Scientist: A phenylalanine stands out on one strand of this site, with a histidine nearby and acidic residues in the surrounding loops. It belongs to Immunity protein 51, and the binder is a nanobody.

The target sequence, possibly one domain of the protein, is: MTEAIDHADLAPLSLFDTSPGNYSLILSDNHFAEAADLFEAAGQEVSGYCWDAVAHTAVRVHAPELADRIGGFDPEAGMMCVYGNDEAALRELGLILSGAFHDRAKLAALIEVTDPGDWD

The starting nanobody is: EVQLVESGGGLVQPGGSLRLSCAASGFTFSNYLMAWFRQAPGKEREFVAESPNPNIVNYGASVVGRFTMSRDDSKNTVYLQMNSLRAEDTAVYYCAAQSIGPERRGYKYWGQGTLVTVSS

Predicted structure:
């Protein structure tokens, strides 16, 4: 019951345990078209790597204390993935990214300050 | 050996409802993001819904509020409850699976599809 409410705040990102005490925050390629134009304006073909770059930027800009609480980043072209054993940290990152997903000005601002080396 | 088998398609009137099922075998179901897609004649395949685990579902914009996806990992089955059906929902509906793990290379397994026709 509470899981569905918590997910609504994170949508379209999904946060779930992959094994006891191990969590993944994902954004699948089913949601990449929504902001493809913003990434294209920055010279990038939208992908899980693009959203991964935005996730790194979101941590740096909005929540740098999360950096030590995230286990790692494991993107693929078809899916952004951030994992770790600290669900609350991943949830906080997920809320930031969901907010950017739904607010073009927020997403554009993150893209603008993304380190050029993080796109790769 | 891997099989995804959809069922429940048929002819229905506008405003009606149908429930689709997809029975899966041959892989560890809980390691997969399960999804529904649809394809109308002459159109590109469209994302309908996705579920990385039983507690999380994300929907395509054209079906949100009308369709409900669920999954029952104990039965290796996903469902799509389709309500308030419209003529534009006419399509072949496909069940598909994408690994949540390190081999996230898009949807690896696809069903053969089940036809839904919404017509008076």
């Amino acid at each position: 019951m509470t899981e569905a409410i918590d997910h609504a705040d994170l949508a379209p990102l999904s946060l779930f345990d992959t094994s006891p005490g191990n969590y993944s925050l994902i954004l699948s390629d089913n949601h990449f078209a929504e902001a493809a134009d913003l990434f294209e304006a920055a010279g990038q073909e939208v992908s899980g790597y693009c959203w991964d770059a935005v996730a790194h930027t979101a941590v740096r800009v909005h929540a740098p204390e999360l950096a030590d609480r995230i286990g790692g980043f494991d993107p693929e072209a078809g899916m952004m993935c951030v994992y770790g054993n600290d669900e609350a940290a991943l949830r906080e990152l997920g809320l930031i990214l969901s907010g950017a997903f739904h607010d073009r000005a927020k997403l554009a601002a993150l893209i603008e300050v993304t380190d050029p080396g993080d796109w790769d | 050996e891997v099989q995804l088998v959809e069922s429940g398609g048929g002819l229905v009137q506008p405003g009606g409802s149908l429930r689709l099922s997809c029975a899966a075998s041959g892989f560890t179901f809980s390691n997969y993001l399960m999804a529904w897609f649809r394809q109308a004649p002459g159109k590109e395949r469209e994302f309908v819904a996705e579920s990385p685990n039983p507690n999380i579902v994300n929907y395509g914009a054209s079906v949100v509020g009308r369709f409900t996806m669920s999954r029952d990992d104990s039965k290796n089955t996903v469902y799509l409850q389709m309500n308030s059906l419209r003529a534009e929902d006419t399509a072949v509906y496909y069940c598909a699976a994408q690994s949540i793990g390190p081999e996230r290379r898009g949807y690896k397994y696809w069903g053969q599809g089940t036809l839904v026709t919404v017509s008076s």

Colleague: All structures and outcomes here are computational predictions, not measurements, so experiments could show different effects on binding. Numbering runs sequentially along each chain, without an antibody scheme. Each trial alters the nanobody and is compared with the running best.

Scientist: What happens with L33R and R104N together?

Colleague: The variant is expected to be a much weaker binder, with no dependable pose. Leu33 in CDR1 grazes the target's Ile26, Ser28 and Met79. Arg104 in CDR3 makes a salt bridge and a backbone hydrogen bond with target Asp74, and lies against Glu76, Met79 and Cys81. Asparagine lacks that charge and reach, but either substitution could be responsible.

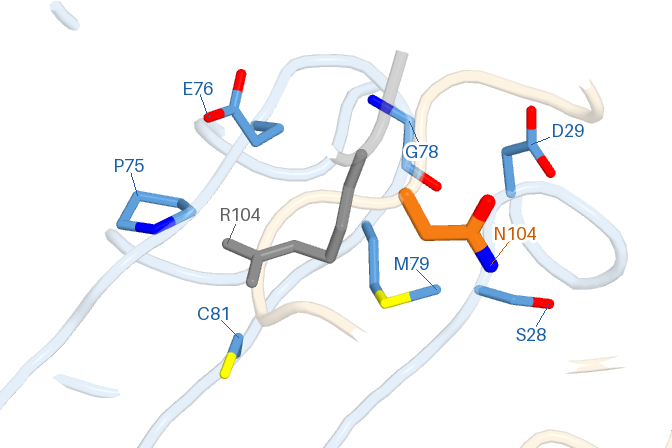
R104N overlaid on the earlier pose near target Glu76, Met79 and Cys81, with the old side chain gray, the new orange and target residues blue. Only one of the repeated predictions is pictured each time, with dashes for its possible hydrogen bonds; the text counts only contacts that most of the models share.

Scientist: And L33P alone?

Colleague: It is expected to be a far weaker binder, which the model cannot place reliably. Leucine's contacts are light, so proline may instead disturb the backbone supporting the loops.

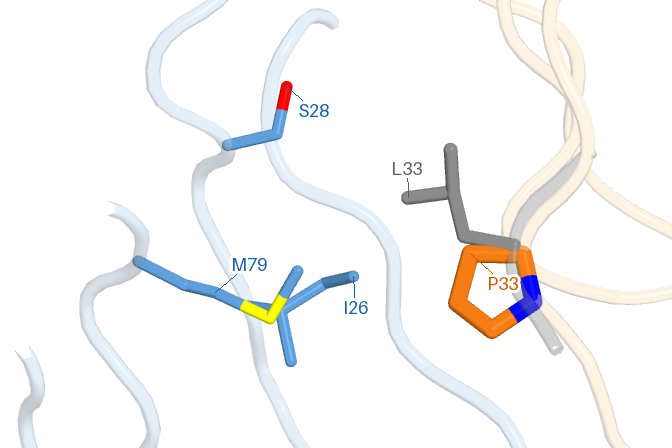
L33P overlaid on the earlier pose, beside target Ile26, Ser28 and Met79.

Scientist: How about N58K with I100S?

Colleague: Again the prediction is a much weaker binder with an uncertain pose. Asn58 in CDR2 hydrogen-bonds to the target's His7, Ser14 and Pro12 backbone, while Ile100 in CDR3 rests on target Phe16. Both a polar fit and a hydrophobic contact are at stake, and their effects can't be separated.

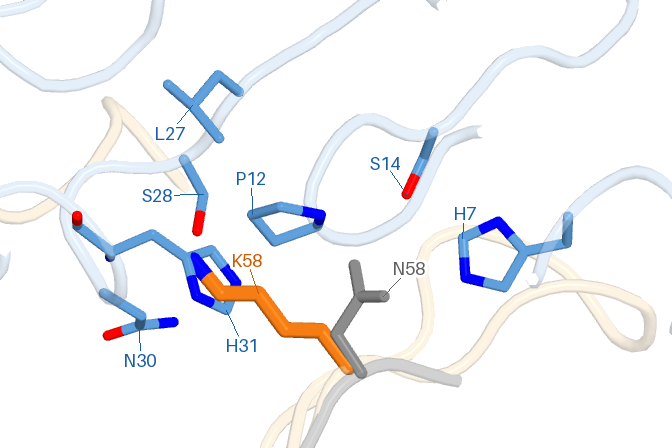
N58K overlaid on the earlier pose, near target His7, Pro12 and Ser14.

Scientist: What does N58S do?

Colleague: It is expected to give a far weaker binder, with no settled pose. Serine is polar, but probably too short to reproduce asparagine's hydrogen bonds and its packing against target Pro12.

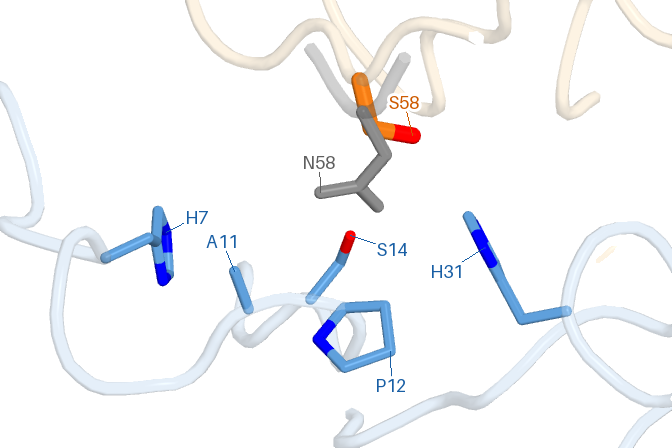
N58S with target His7, Pro12 and Ser14.

Scientist: What about V57P and E103P?

Colleague: A much weaker binder is predicted, without a reliable placement. Val57 in CDR2 only brushes target His7, and Glu103 in CDR3 has no stable contact. Contacts explain little here, though either proline might distort its loop.

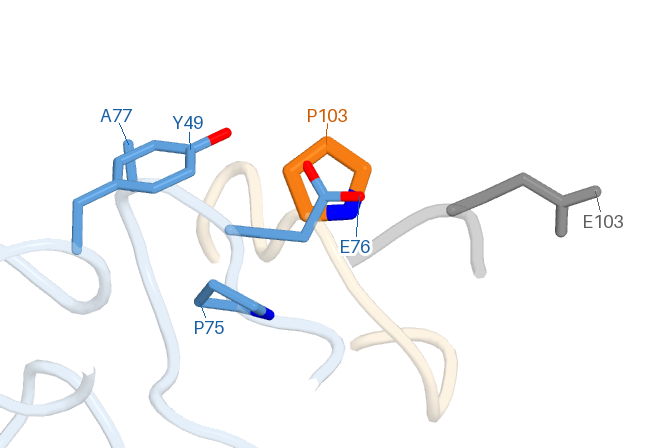
E103P overlaid on the earlier pose, near target Tyr49, Pro75 and Glu76.

Scientist: How does I56T fare?

Colleague: That variant is expected to be a weaker binder, and its pose is doubtful. Ile56 in CDR2 nestles against the target's His7, Ser14 and Phe16. Threonine keeps the branching but offers less hydrophobic surface, which may matter beside those rings.

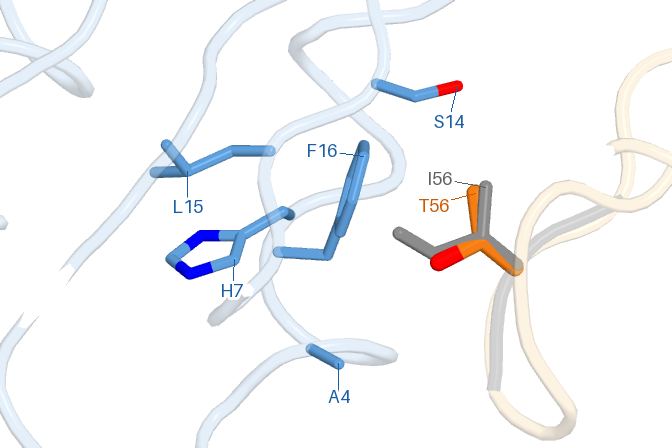
I56T with target His7, Ser14 and Phe16.

Scientist: And S30T with N55E?

Colleague: This pair is expected to make a much stronger binder and becomes the running best. Position 30 in CDR1 has no lasting contact either way, and position 55 in CDR2 goes from none to grazing target His7. Elsewhere, the nanobody's Arg105 and Lys108 gain salt bridges to target Glu76 and Asp29, and Ile100 reaches target Met79, while Tyr107 loses its hydrogen bond to target Asn30. The benefit may be indirect, and neither substitution can be credited alone.

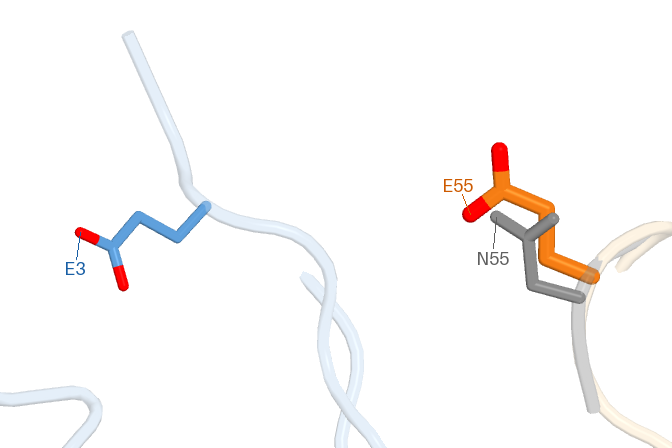
N55E with target Glu3.

Scientist: On that design, what does N58D do?

Colleague: It should be a far weaker binder, by the prediction, with no convincing pose. Asn58 here hydrogen-bonds to the target's Ser14 and Pro12 backbone. Aspartate has nearly the same shape but cannot donate a hydrogen bond to a backbone carbonyl, a plausible reason for the loss.

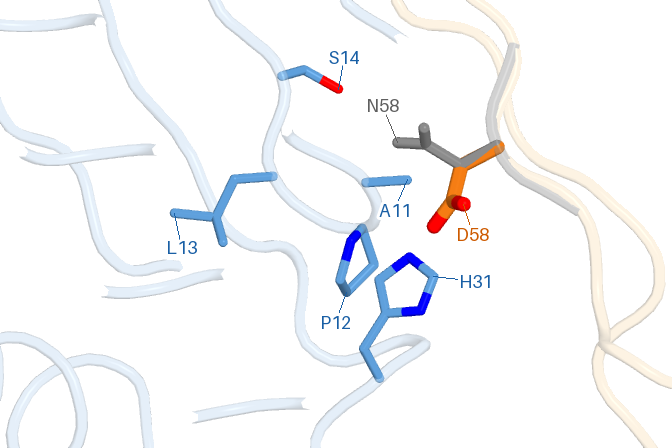
N58D overlaid on the earlier pose, near target Pro12, Ser14 and His31.

Scientist: What about L33H?

Colleague: A much weaker binder is expected, and the pose is unresolved. Leu33 lightly touches the target's Ile26, Ser28, Asn30 and Met79. Since histidine and proline both fare poorly, leucine's particular shape may matter more than those contacts suggest.

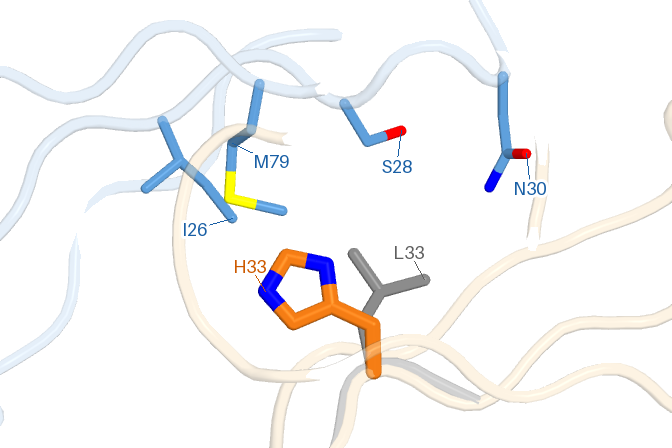
L33H overlaid on the earlier pose, beside target Ile26, Ser28, Asn30 and Met79.

Scientist: And N58L?

Colleague: The model expects a far weaker binder and finds no dependable pose. Leucine is similar in size but cannot hydrogen-bond to target Pro12 or Ser14. The position seems to need both the length and the amide of asparagine.

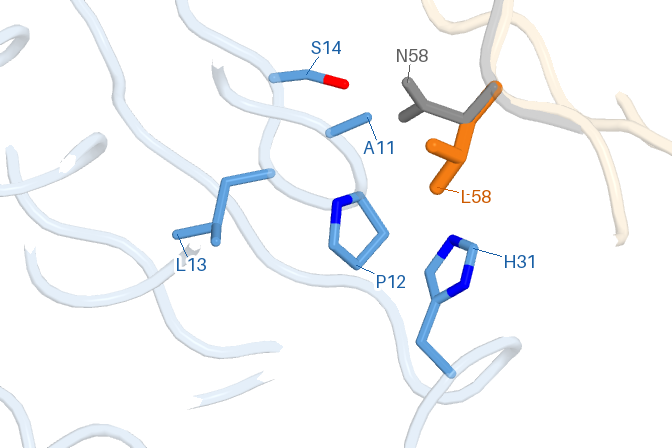
N58L overlaid on the earlier pose, near target Pro12, Ser14 and His31.

Scientist: How does Q98K turn out?

Colleague: It is expected to be a much weaker binder, with uncertain placement. Gln98 in CDR3 skims the target's Asp29, Gly78 and Met79. Despite the nearby acid, a longer, charged side chain may not fit there.

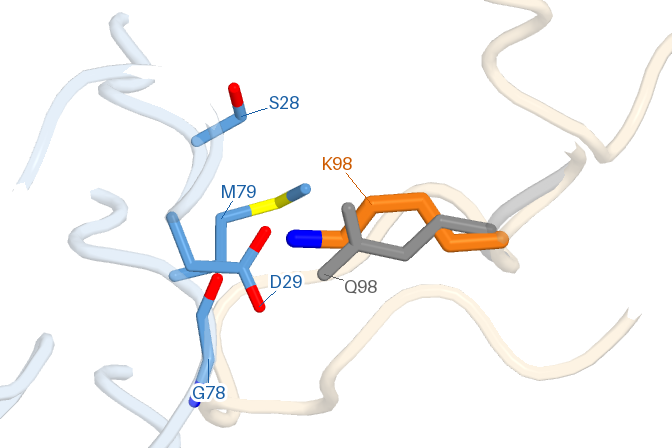
Q98K overlaid on the earlier pose, near target Asp29, Gly78 and Met79.

Scientist: What does I100F bring?

Colleague: The prediction is a weaker binder. Isoleucine contacts target Phe16 and Met79, whereas phenylalanine keeps only Phe16. The nanobody's Tyr107 regains its hydrogen bond to target Asn30, but Lys108 loses its salt bridge to target Asp29. The bulkier ring may shift CDR3.

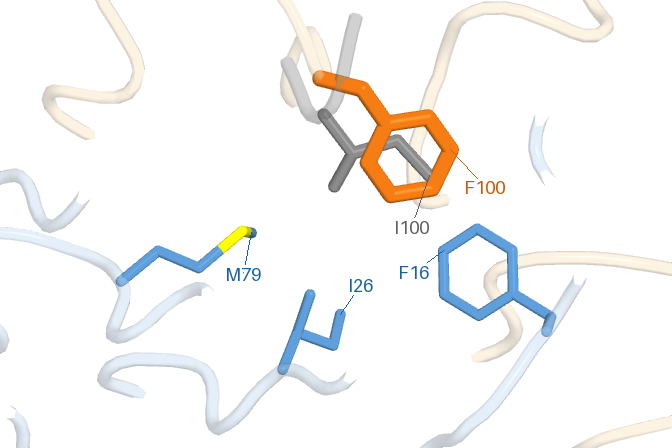
I100F with target Phe16, Ile26 and Met79.

Scientist: And I56H?

Colleague: A far weaker binder is expected. Histidine keeps target His7 and Phe16, trades Ser14 for Ile5, and hydrogen-bonds to the Leu15 backbone. The nanobody's Gln98 and Tyr107 gain packing, but Glu50 loses its hydrogen bond to target Asn30 and its packing on His31, and Arg105 loses its bridge to target Glu76. New local contacts apparently come at the expense of the wider fit.

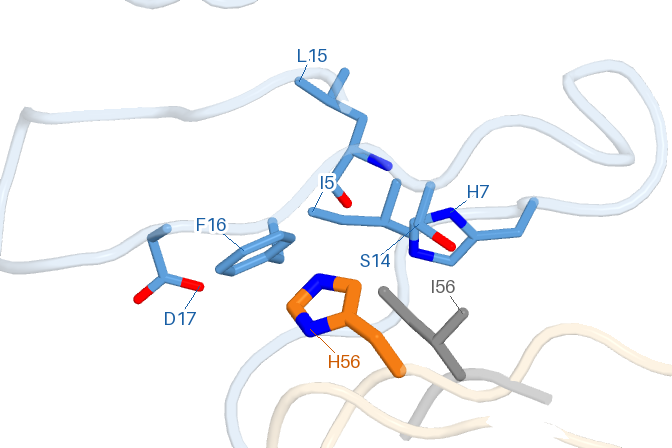
I56H with target Ile5, His7, Leu15 and Phe16.

Scientist: What about N53T?

Colleague: This one is expected to be a stronger binder, and it is carried forward. Asn53 in CDR2 just grazes target Phe16, whereas threonine packs against it, plausibly through its methyl group. The nanobody's Pro52 gives up its own contact with that ring, and Gln98 settles against target Met79.

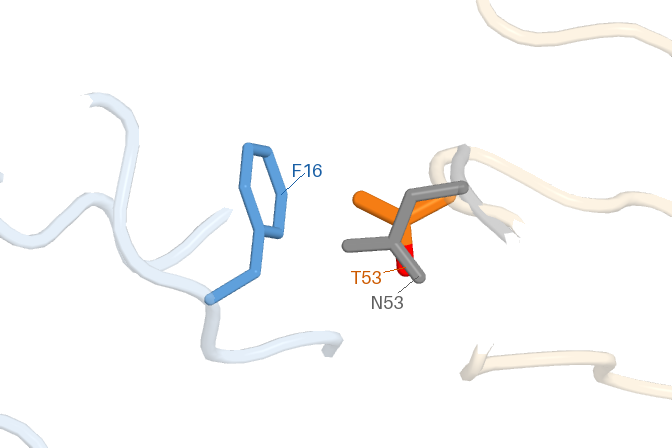
N53T with target Phe16.

Scientist: How does S99N do?

Colleague: A weaker binder is predicted. Ser99 in CDR3 brushes target Met79, asparagine makes no lasting contact, and the nanobody's Pro52 returns to target Phe16. These small shifts don't explain the decline.

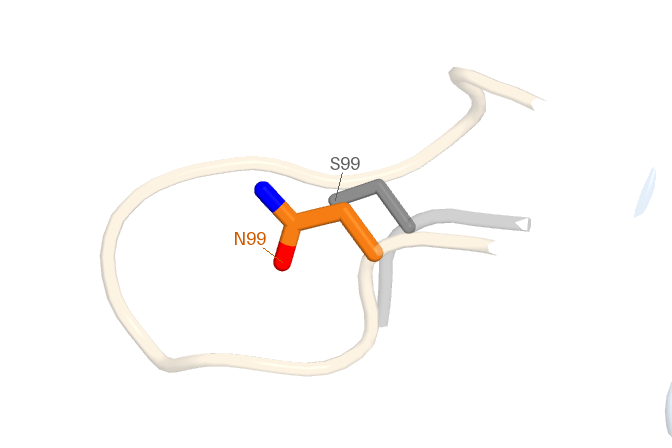
S99N, with no target residue close enough to draw.

Scientist: And Y107E?

Colleague: It is expected to yield a stronger binder and becomes the running best. Neither side chain at this CDR3 position holds a steady target contact, so the effect is probably indirect. The nanobody's Gln98 gains hydrogen bonds to target Ser28 and Asp29, and Pro52 meets target Phe16 again. Meanwhile Glu50 lets go of target Ser28, and Ile100 of target Met79.

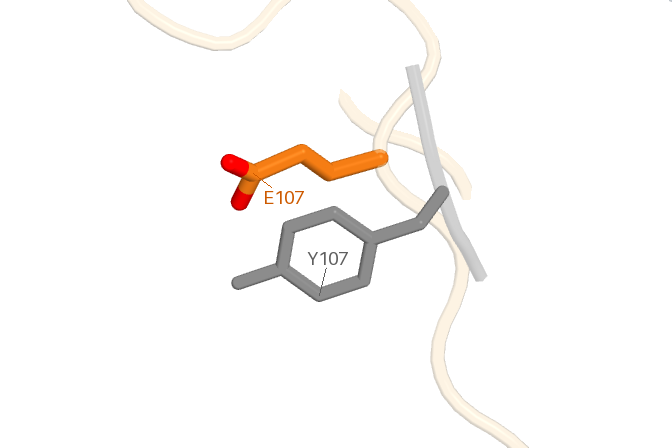
Y107E, with no target residue close enough to draw.

Scientist: What happens with P52V?

Colleague: Predicted binding is about unchanged, so proline stays in this CDR2 position. Valine keeps target Phe16 and adds Ser14, but the nanobody's Ile56 loses both. Asn58 gains a hydrogen bond to target His7, and Ile100 regains target Met79. The contacts seem mostly redistributed.

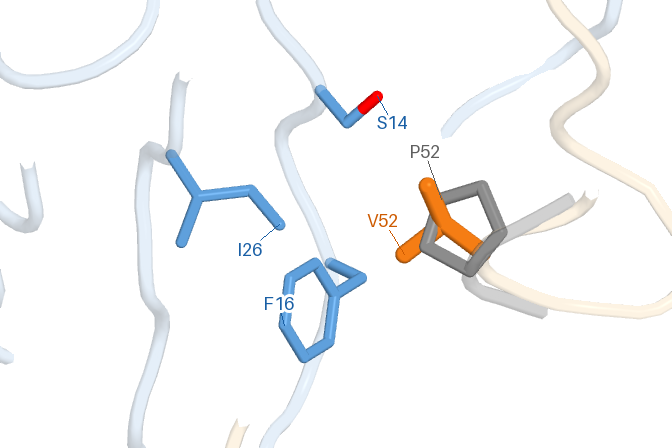
P52V with target Ser14, Phe16 and Ile26.

Scientist: And P102V?

Colleague: The variant is expected to be neither a stronger nor a weaker binder, and it isn't kept. Either residue at this CDR3 position only skims target Asp74. The nanobody's Ile100 regains target Met79, with no evident benefit.

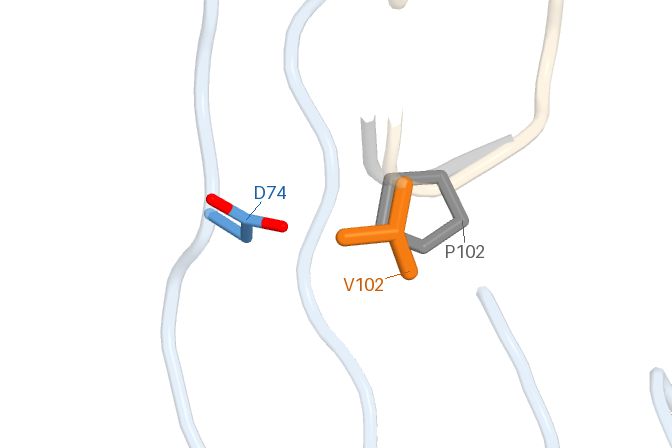
P102V with target Asp74.

Scientist: Which design is best overall?

Colleague: The one carrying S30T, N53T, N55E and Y107E. It is expected to be a much stronger binder than the start, and its modelled interface is confident.

Its sequence is: EVQLVESGGGLVQPGGSLRLSCAASGFTFTNYLMAWFRQAPGKEREFVAESPTPEIVNYGASVVGRFTMSRDDSKNTVYLQMNSLRAEDTAVYYCAAQSIGPERRGEKYWGQGTLVTVSS

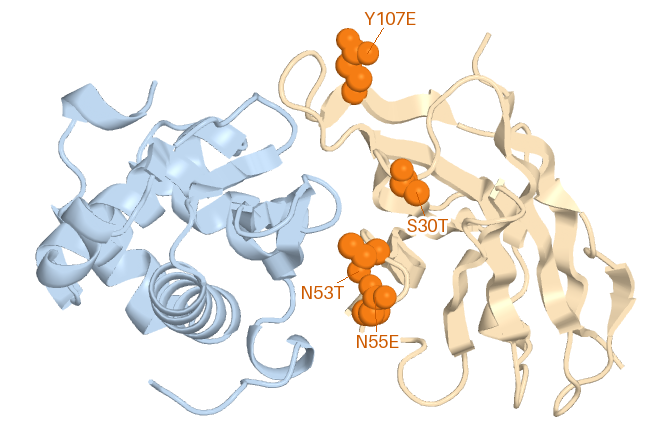
The final complex, with the target pale blue, the binder pale orange and side chains that differ from the start as orange spheres.

Scientist: So what does this target want from a binder?

Colleague: The predictions favor compact, largely nonpolar side chains around its Phe16, supplied by the nanobody's Pro52, Thr53, Ile56 and Ile100, with valine tolerated at 52. They favor amides at Asn58, facing target Pro12 and Ser14, and at Gln98, facing target Ser28, Asp29 and the Gly78 backbone.

The nanobody's Glu50 hydrogen-bonds to target Asn30 and His31, with framework Phe37 and Phe47 packing alongside. Its Arg105 and Lys108 supply positive charge to target Asp74 and Asp29. These contacts are modelled, but none of those positions is tested by substitution.

The predictions argue against replacing the nanobody's Leu33 or Asn58, and against threonine or histidine at 56, lysine at 98, asparagine at 99 and phenylalanine at 100. They favor glutamate over tyrosine at 107, even without a direct contact.